# Side-chain swaps in a minibinder against glycine cleavage system H protein

A strand phenylalanine, set among valines and acidic side chains, marks this site on the target, a bacterial glycine cleavage system H protein. All structures and binding effects described here were inferred by computation, not observed in experiments.

Target sequence: MTYPTEYKYTKDHEWLLVDGKTASVGLTDFAQKQLGDIVFVEVATKEGTQLDAEEPFGSVESVKAVSEFFSPVSGKVVAINTLLSDEPDAINTDPHSTWIIKIEMSDVKQLDGLLTAAQYEQFITAED

Starting minibinder, 64 residues: SEEERRRIRRMFEALARYILKKLDRRRANRALRELERAYEEFLREGNAEKFQRAFRRILEEVAQ

This is the structural model for those sequences.
């Protein structure tokens, strides 16, 4: 249960890794454990689309559930990880390296509302 | 729509791969026939919601 300290986290179990104005977005190790085997990932957005913070941009189908995932920040989608169409279980295997989209942030102050690794770890402990 | 048909085809292919990976030959053949039947109904009727319900049901059965 190792949550990289350079990442930011949401209460909906997304992670965000900032690199300049761009951020990568994925699902946490906690999320993939709750979901079990992931069979299908739908990314319901495309490059060039503006997302609002907390806007859903896709969903996962797993053996246990169907869950939406949400953008942690407002911004423009600049990349979509197309390998997830063929290898959705990469999220199970290596969740913190398996990004779903990359987004060019339009309001970096929104990062202040996201959880640090320590805050996220405390949050998911209370959920157990 | 063409996007909806493409999405349902991707869902069909994804579950078929999972079935082949997860189950022995006999159980996989049964599950695949059910999945194929649901997909063929979608192609005839265009009812994506019905296919999605069948997809969910089959996945849950396979995971047990």
């Amino acid at each position: 249960m190792t949550y990289p300290t350079e990442y930011k986290y949401t209460k909906d179990h997304e992670w965000l890794l900032v690199d300049g104005k761009t951020a990568s977005v994925g699902l946490t190790d906690f999320a993939q454990k709750q979901l079990g085997d992931i069979v299908f990932v739908e990314v319901a957005t495309k490059e060039g689309t503006q997302l609002d913070a907390e806007e859903p941009f896709g969903s996962v189908e797993s053996v246990k559930a169907v869950s939406e995932f949400f953008s942690p920040v407002s911004g423009k989608v600049v990349a979509i990880n197309t390998l997830l169409s063929d290898e959705p279980d990469a999220i199970n295997t290596d969740p913190h390296s398996t990004w779903i989209i990359k987004i060019e942030m339009s309001d970096v102050k929104q990062l202040d509302g996201l959880l640090t690794a320590a805050q996220y770890e405390q949050f998911i402990t209370a959920e157990d | 729509s063409e996007e909806e048909r493409r999405r349902i085809r991707r869902m069909f292919e994804a579950l078929a791969r999972y079935i082949l990976k997860k189950l022995d030959r006999r159980r996989a053949n049964r599950a695949l026939r059910e999945l194929e039947r649901a997909y063929e109904e979608f192609l005839r009727e265009g009812n994506a919601e019905k296919f999605q319900r069948a997809f969910r049901r089959i996945l849950e059965e396979v995971a047990q």

Initially, the binder's first helix covered target V39 and F40 and reached D37, E42 and D89, while its third helix lay against target E61, S62, V63 and V66. Each mutant was built on and compared with the reference, the best design up to that point.

## R to D at position 6, E to R at position 60

This mutant was a better predicted binder and became the reference. Position 6, in helix 1, had no stable target contact either way. In helix 3, E60 had grazed target V63, whereas R60 brushed the stretch from S62 to V66. Binder L59 gained packing against target S62, while R56 lost its hydrogen bond to that residue's backbone. Arginine may suit this acidic site, but neither swap was tested alone.

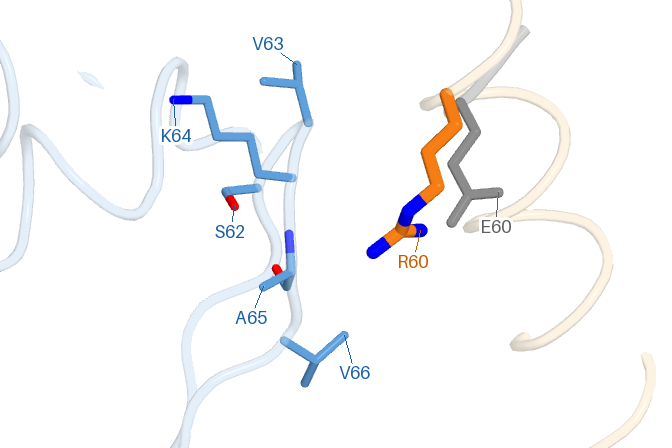
E to R at position 60, with the old side chain gray, the new one orange and target S62 to V66 blue. Dashes in these pictures mark polar contacts in a single prediction; some don't hold up in repeat predictions, and the text doesn't count them.

## R to L at position 7, D to G at position 24

The pair gave a far poorer predicted binder. L7 lay against target F40 and E42, as R7 had, and loop position 24 stayed off the target, but binder Y18 lost contact with target V63. Glycine may have loosened the loop, though the contacts hardly explain so large a drop.

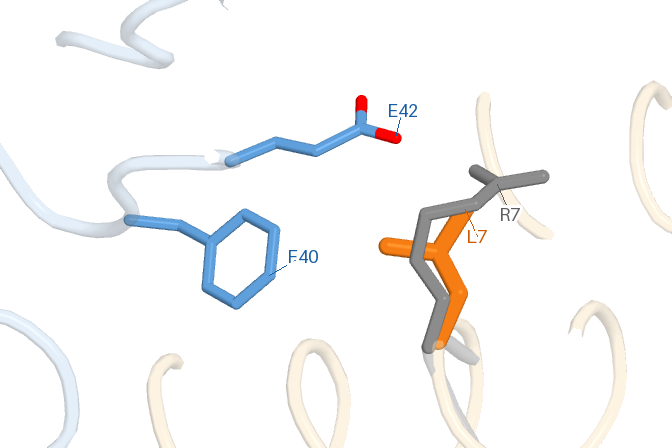
R to L at position 7, beside target F40 and E42.

## F to L at position 55, R to M at position 56

A much poorer predicted binder resulted. In helix 3, F55 had rested on target E61, while R56 formed a salt bridge with E61 and lay against V66. The mutant could not be placed reliably on the target. Methionine cannot supply that bridge, which plausibly contributed.

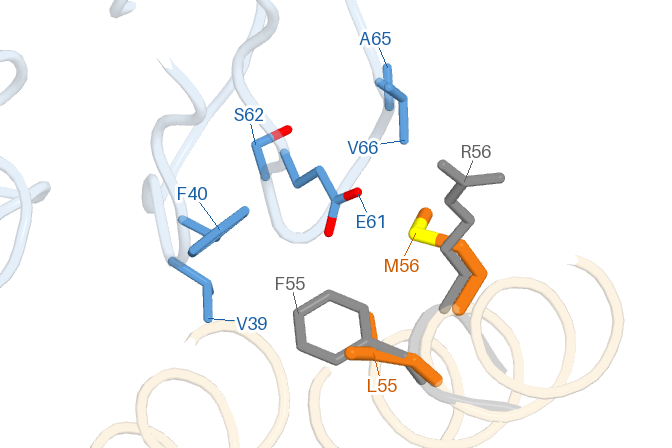
F to L at position 55 and R to M at position 56, near target E61 and V66.

## Y to F at position 18, K to R at position 21

These helix 1 swaps made a far poorer predicted binder. F18 still met target V39 and V63, but lost the packing and hydroxyl hydrogen bond that Y18 had made with D37. R21 only grazed target D89, the salt-bridge partner of K21. Both conservative changes thus removed polar links, a likely cause of the decline.

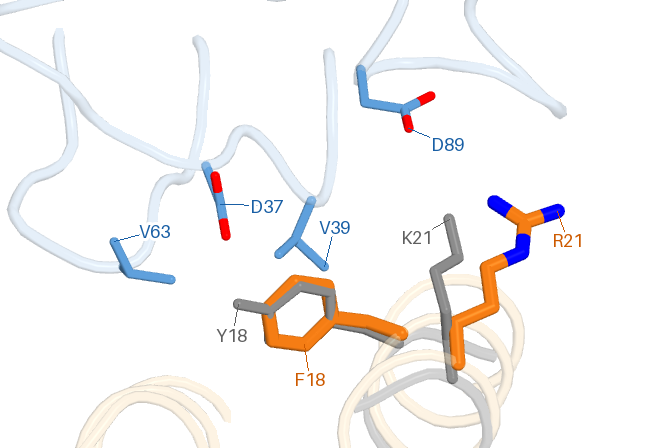
Y to F at position 18 and K to R at position 21, with target D37, V39, V63 and D89.

## R to Y at position 7, A to F at position 14

This was a much poorer predicted binder, with no dependable placement on the target. Binder R7 had contacted target F40 and E42, and A14, in the same helix, had sat lightly against V39 and F40. There may be no room for a ring at position 14.

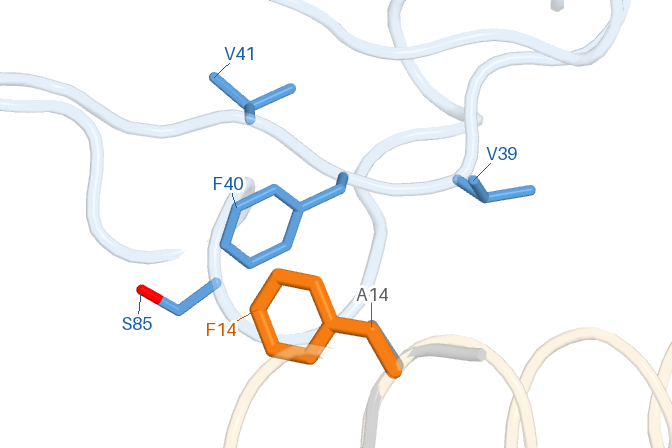
A to F at position 14, near target V39, F40, V41 and S85.

## R to Y at position 7, Y to F at position 18

The mutant was a poorer predicted binder. Y7 preserved the packing on target F40 and E42, F18 preserved that on D37, V39 and V63, and binder R60 settled against target V63. The hydrogen bond to D37 disappeared again, suggesting that the Y18 hydroxyl matters.

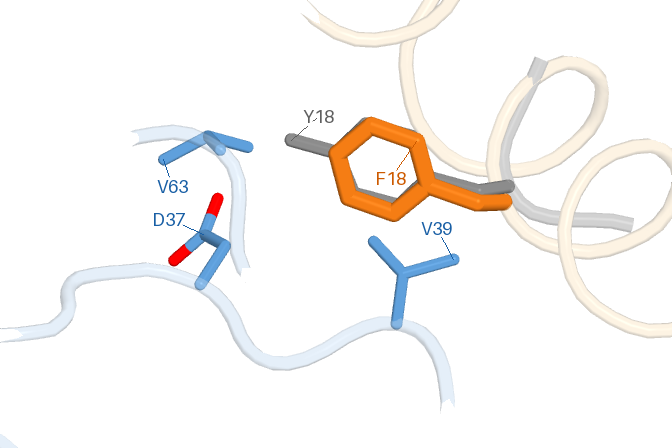
Y to F at position 18, beside target D37, V39 and V63.

## R to K at position 10, R to A at position 56

Together these produced a far poorer predicted binder whose bound arrangement was uncertain. In the reference, R10 of helix 1 lay on target F40 and paired with E42, while R56 paired with target E61. Alanine lacks both the charge and the reach of R56, although the lysine may share the blame.

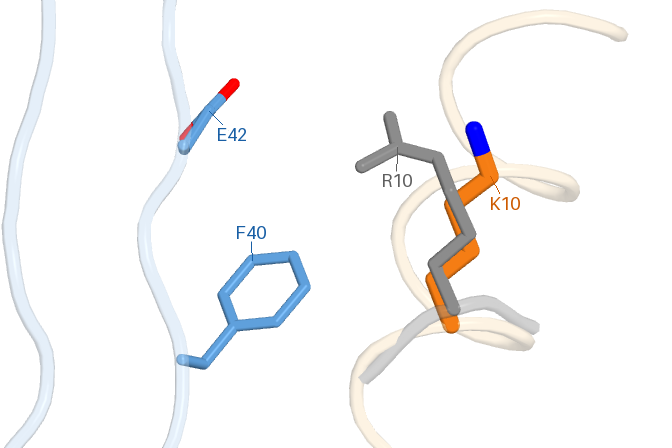
R to K at position 10, near target F40 and E42.

## K to Y at position 21, K to H at position 22

The outcome was a poorer predicted binder. These helix 1 lysines had formed salt bridges with target D89 and D37, respectively. Y21 held no lasting contact and H22 merely brushed D37, consistent with both aspartates favoring positively charged partners.

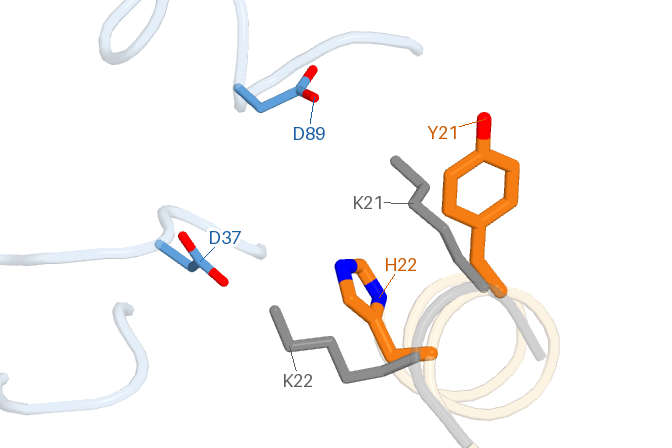
K to Y at position 21 and K to H at position 22, with target D37 and D89.

## K to R at position 22, R to H at position 56

This combination was a much poorer predicted binder. R22 retained the charge but not the salt bridge to target D37. H56 packed against target E61 and V66, with a hydrogen bond to E61 replacing the salt bridge. Shorter and mostly neutral, histidine probably substitutes poorly for arginine here.

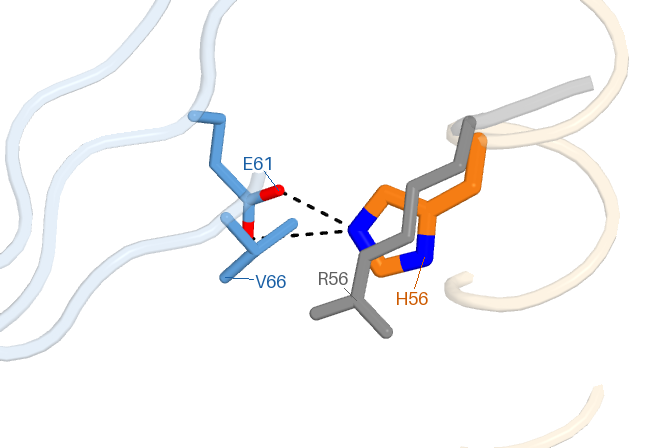
R to H at position 56, beside target E61 and V66.

## R to I at position 17, K to Q at position 22

Removing these helix 1 charges gave a poorer predicted binder. Neither new side chain engaged the target steadily, so the hydrogen bond to its S85 backbone and the salt bridge to D37 vanished. Binder K21 also lost its bridge to target D89, suggesting that this end of the helix was less well anchored.

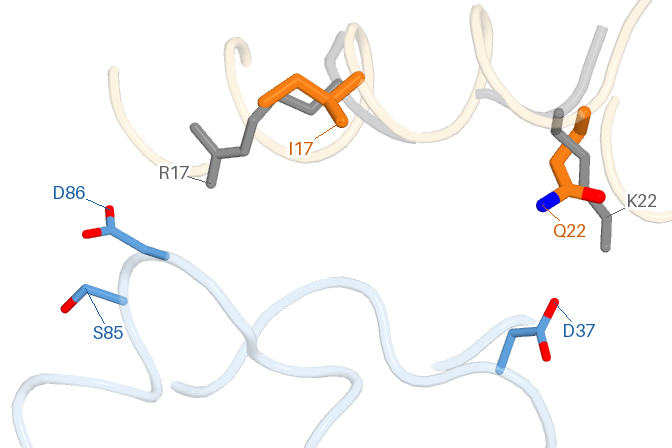
R to I at position 17 and K to Q at position 22, with target D37, S85 and D86.

## R to H at positions 10 and 17

The double histidine mutant was a far poorer predicted binder. H10 only skimmed target F40 and lost the salt bridge to E42, while H17 gave up the hydrogen bond to the target's S85 backbone. Histidine may be too short to span these gaps.

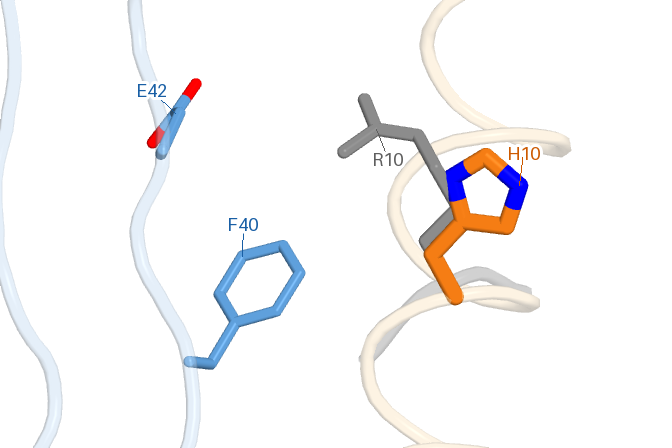
R to H at position 10, near target F40 and E42.

## R to E at position 26, Q to K at position 52

These swaps yielded a better predicted binder and were carried forward. Neither position 26 in helix 2 nor position 52 in helix 3 touched the target consistently, before or after. Binder M11 gained packing against target E61, but the contacts offer no direct explanation for the improvement.

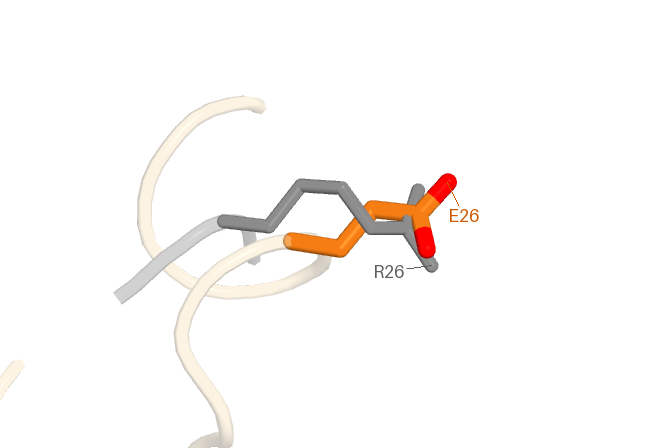
R to E at position 26, with no target residue close enough to draw.

## E to D at position 3, R to V at position 56

A far poorer predicted binder emerged. Position 3, in helix 1, remained outside the interface. V56 scarcely reached target E61 and V66 and offered no salt bridge, and binder M11 lost contact with E61. Losing the long, charged R56 was the likelier cause.

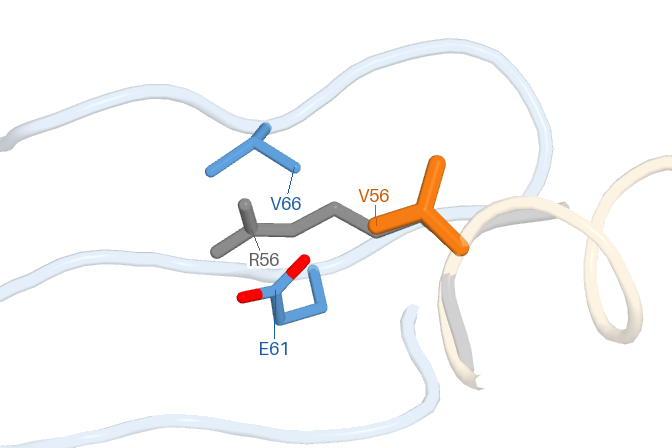
R to V at position 56, near target E61 and V66.

## R to Y at position 7, F to A at position 55

This mutant was a much poorer predicted binder. Y7 stayed against target F40 and E42 but lacked the E42 salt bridge that R7 made in this reference. A55 no longer reached target E61, and binder M11 and L59 lost contact with E61 and S62, respectively. The F55 ring may support the packing around it.

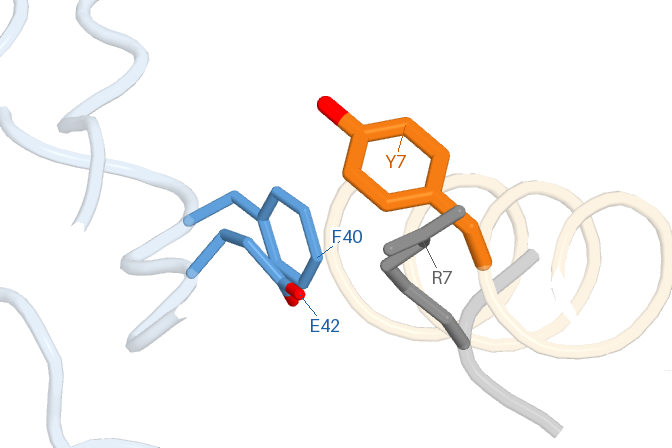
R to Y at position 7, beside target F40 and E42.

## F to R at position 55, L to F at position 59

The result was a far poorer predicted binder, despite new contacts from helix 3. R55 formed a salt bridge with target E61, and F59 added E61 to the leucine's partners V39, S62 and V63. Binder R56 regained its hydrogen bond to the target's S62 backbone but left V66, and M11 left E61. The new side chains may have disturbed a close fit.

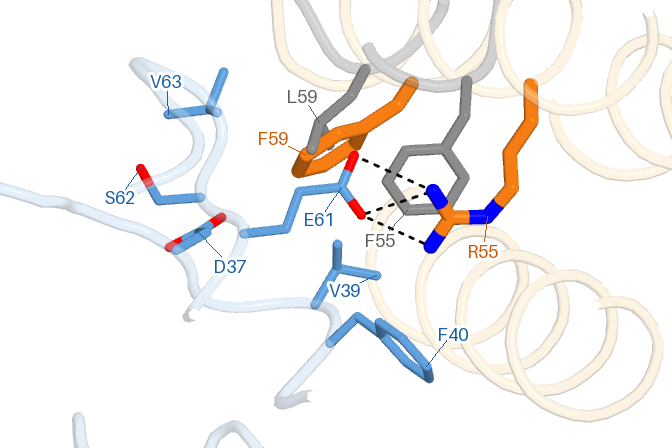
F to R at position 55 and L to F at position 59, with target V39, E61, S62 and V63.

## R to L at position 7, R to K at position 17

This pair made a better predicted binder, which became the reference. L7 kept the packing on target F40 and E42 without the salt bridge. R17 had by now only grazed target S85 and D86, whereas K17 hydrogen-bonded to the D86 backbone. That bond may have helped, and the earlier decline with L7 may have owed more to G24, although the backgrounds differed.

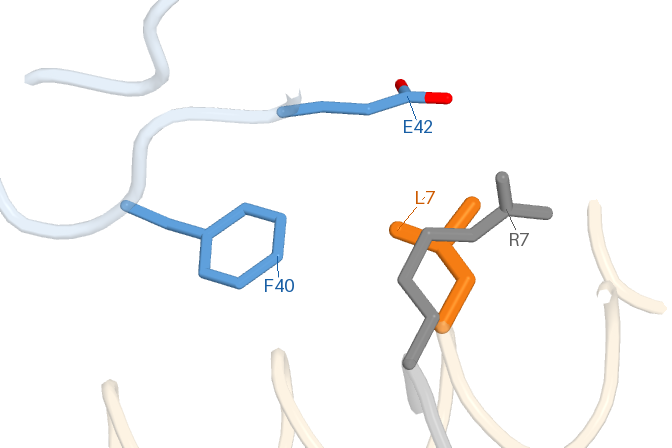
R to L at position 7, next to target F40 and E42.

## F to Y at position 55, L to I at position 59

These swaps gave a much poorer predicted binder. Y55 still rested on target E61, while I59 kept V63 but exchanged V39 and S62 for E61. Binder L15 picked up target V39, and M11 lost E61. This patch appears sensitive to an added hydroxyl, altered branching or both.

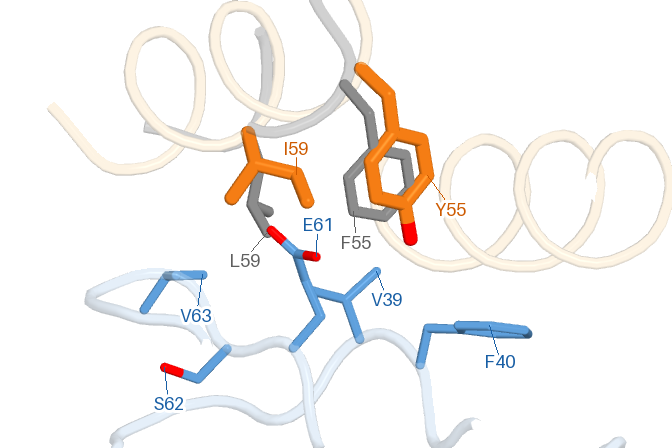
F to Y at position 55 and L to I at position 59, with target V39, E61, S62 and V63.

## The final design and what the target favors

The best design carried D6, L7, K17, E26, K52 and R60. It was a far better predicted binder than the start, with a confidently modelled interface.

Final sequence: SEEERDLIRRMFEALAKYILKKLDRERANRALRELERAYEEFLREGNAEKFKRAFRRILREVAQ

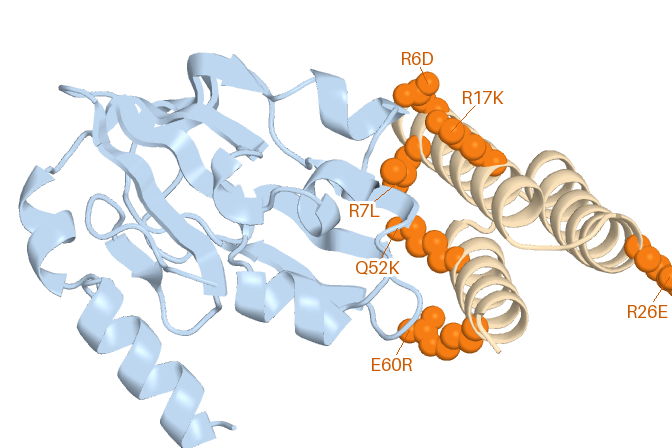
The final complex, with the target pale blue, the binder pale orange and side chains that differ from the start as orange spheres.

The predictions favor a closely packed center. Binder L7, R10, M11 and a small A14 cover target F40, while Y18 and L59 meet target V39 and V63, with binder A63 also against V63. Target E61 is best served by packing from M11 and F55 together with a salt bridge from R56. Around this center, the predictions favor the Y18 hydroxyl and K22 for target D37, K21 for D89, and K17 for the D86 backbone. Position 7 can do without a charge.

They disfavor replacing F55, R56 or L59, adding bulk at position 14, shortening R10, removing the Y18 hydroxyl, and exchanging K21 or K22, even for arginine. Because every mutant carried two swaps, these preferences for individual positions remain inferences.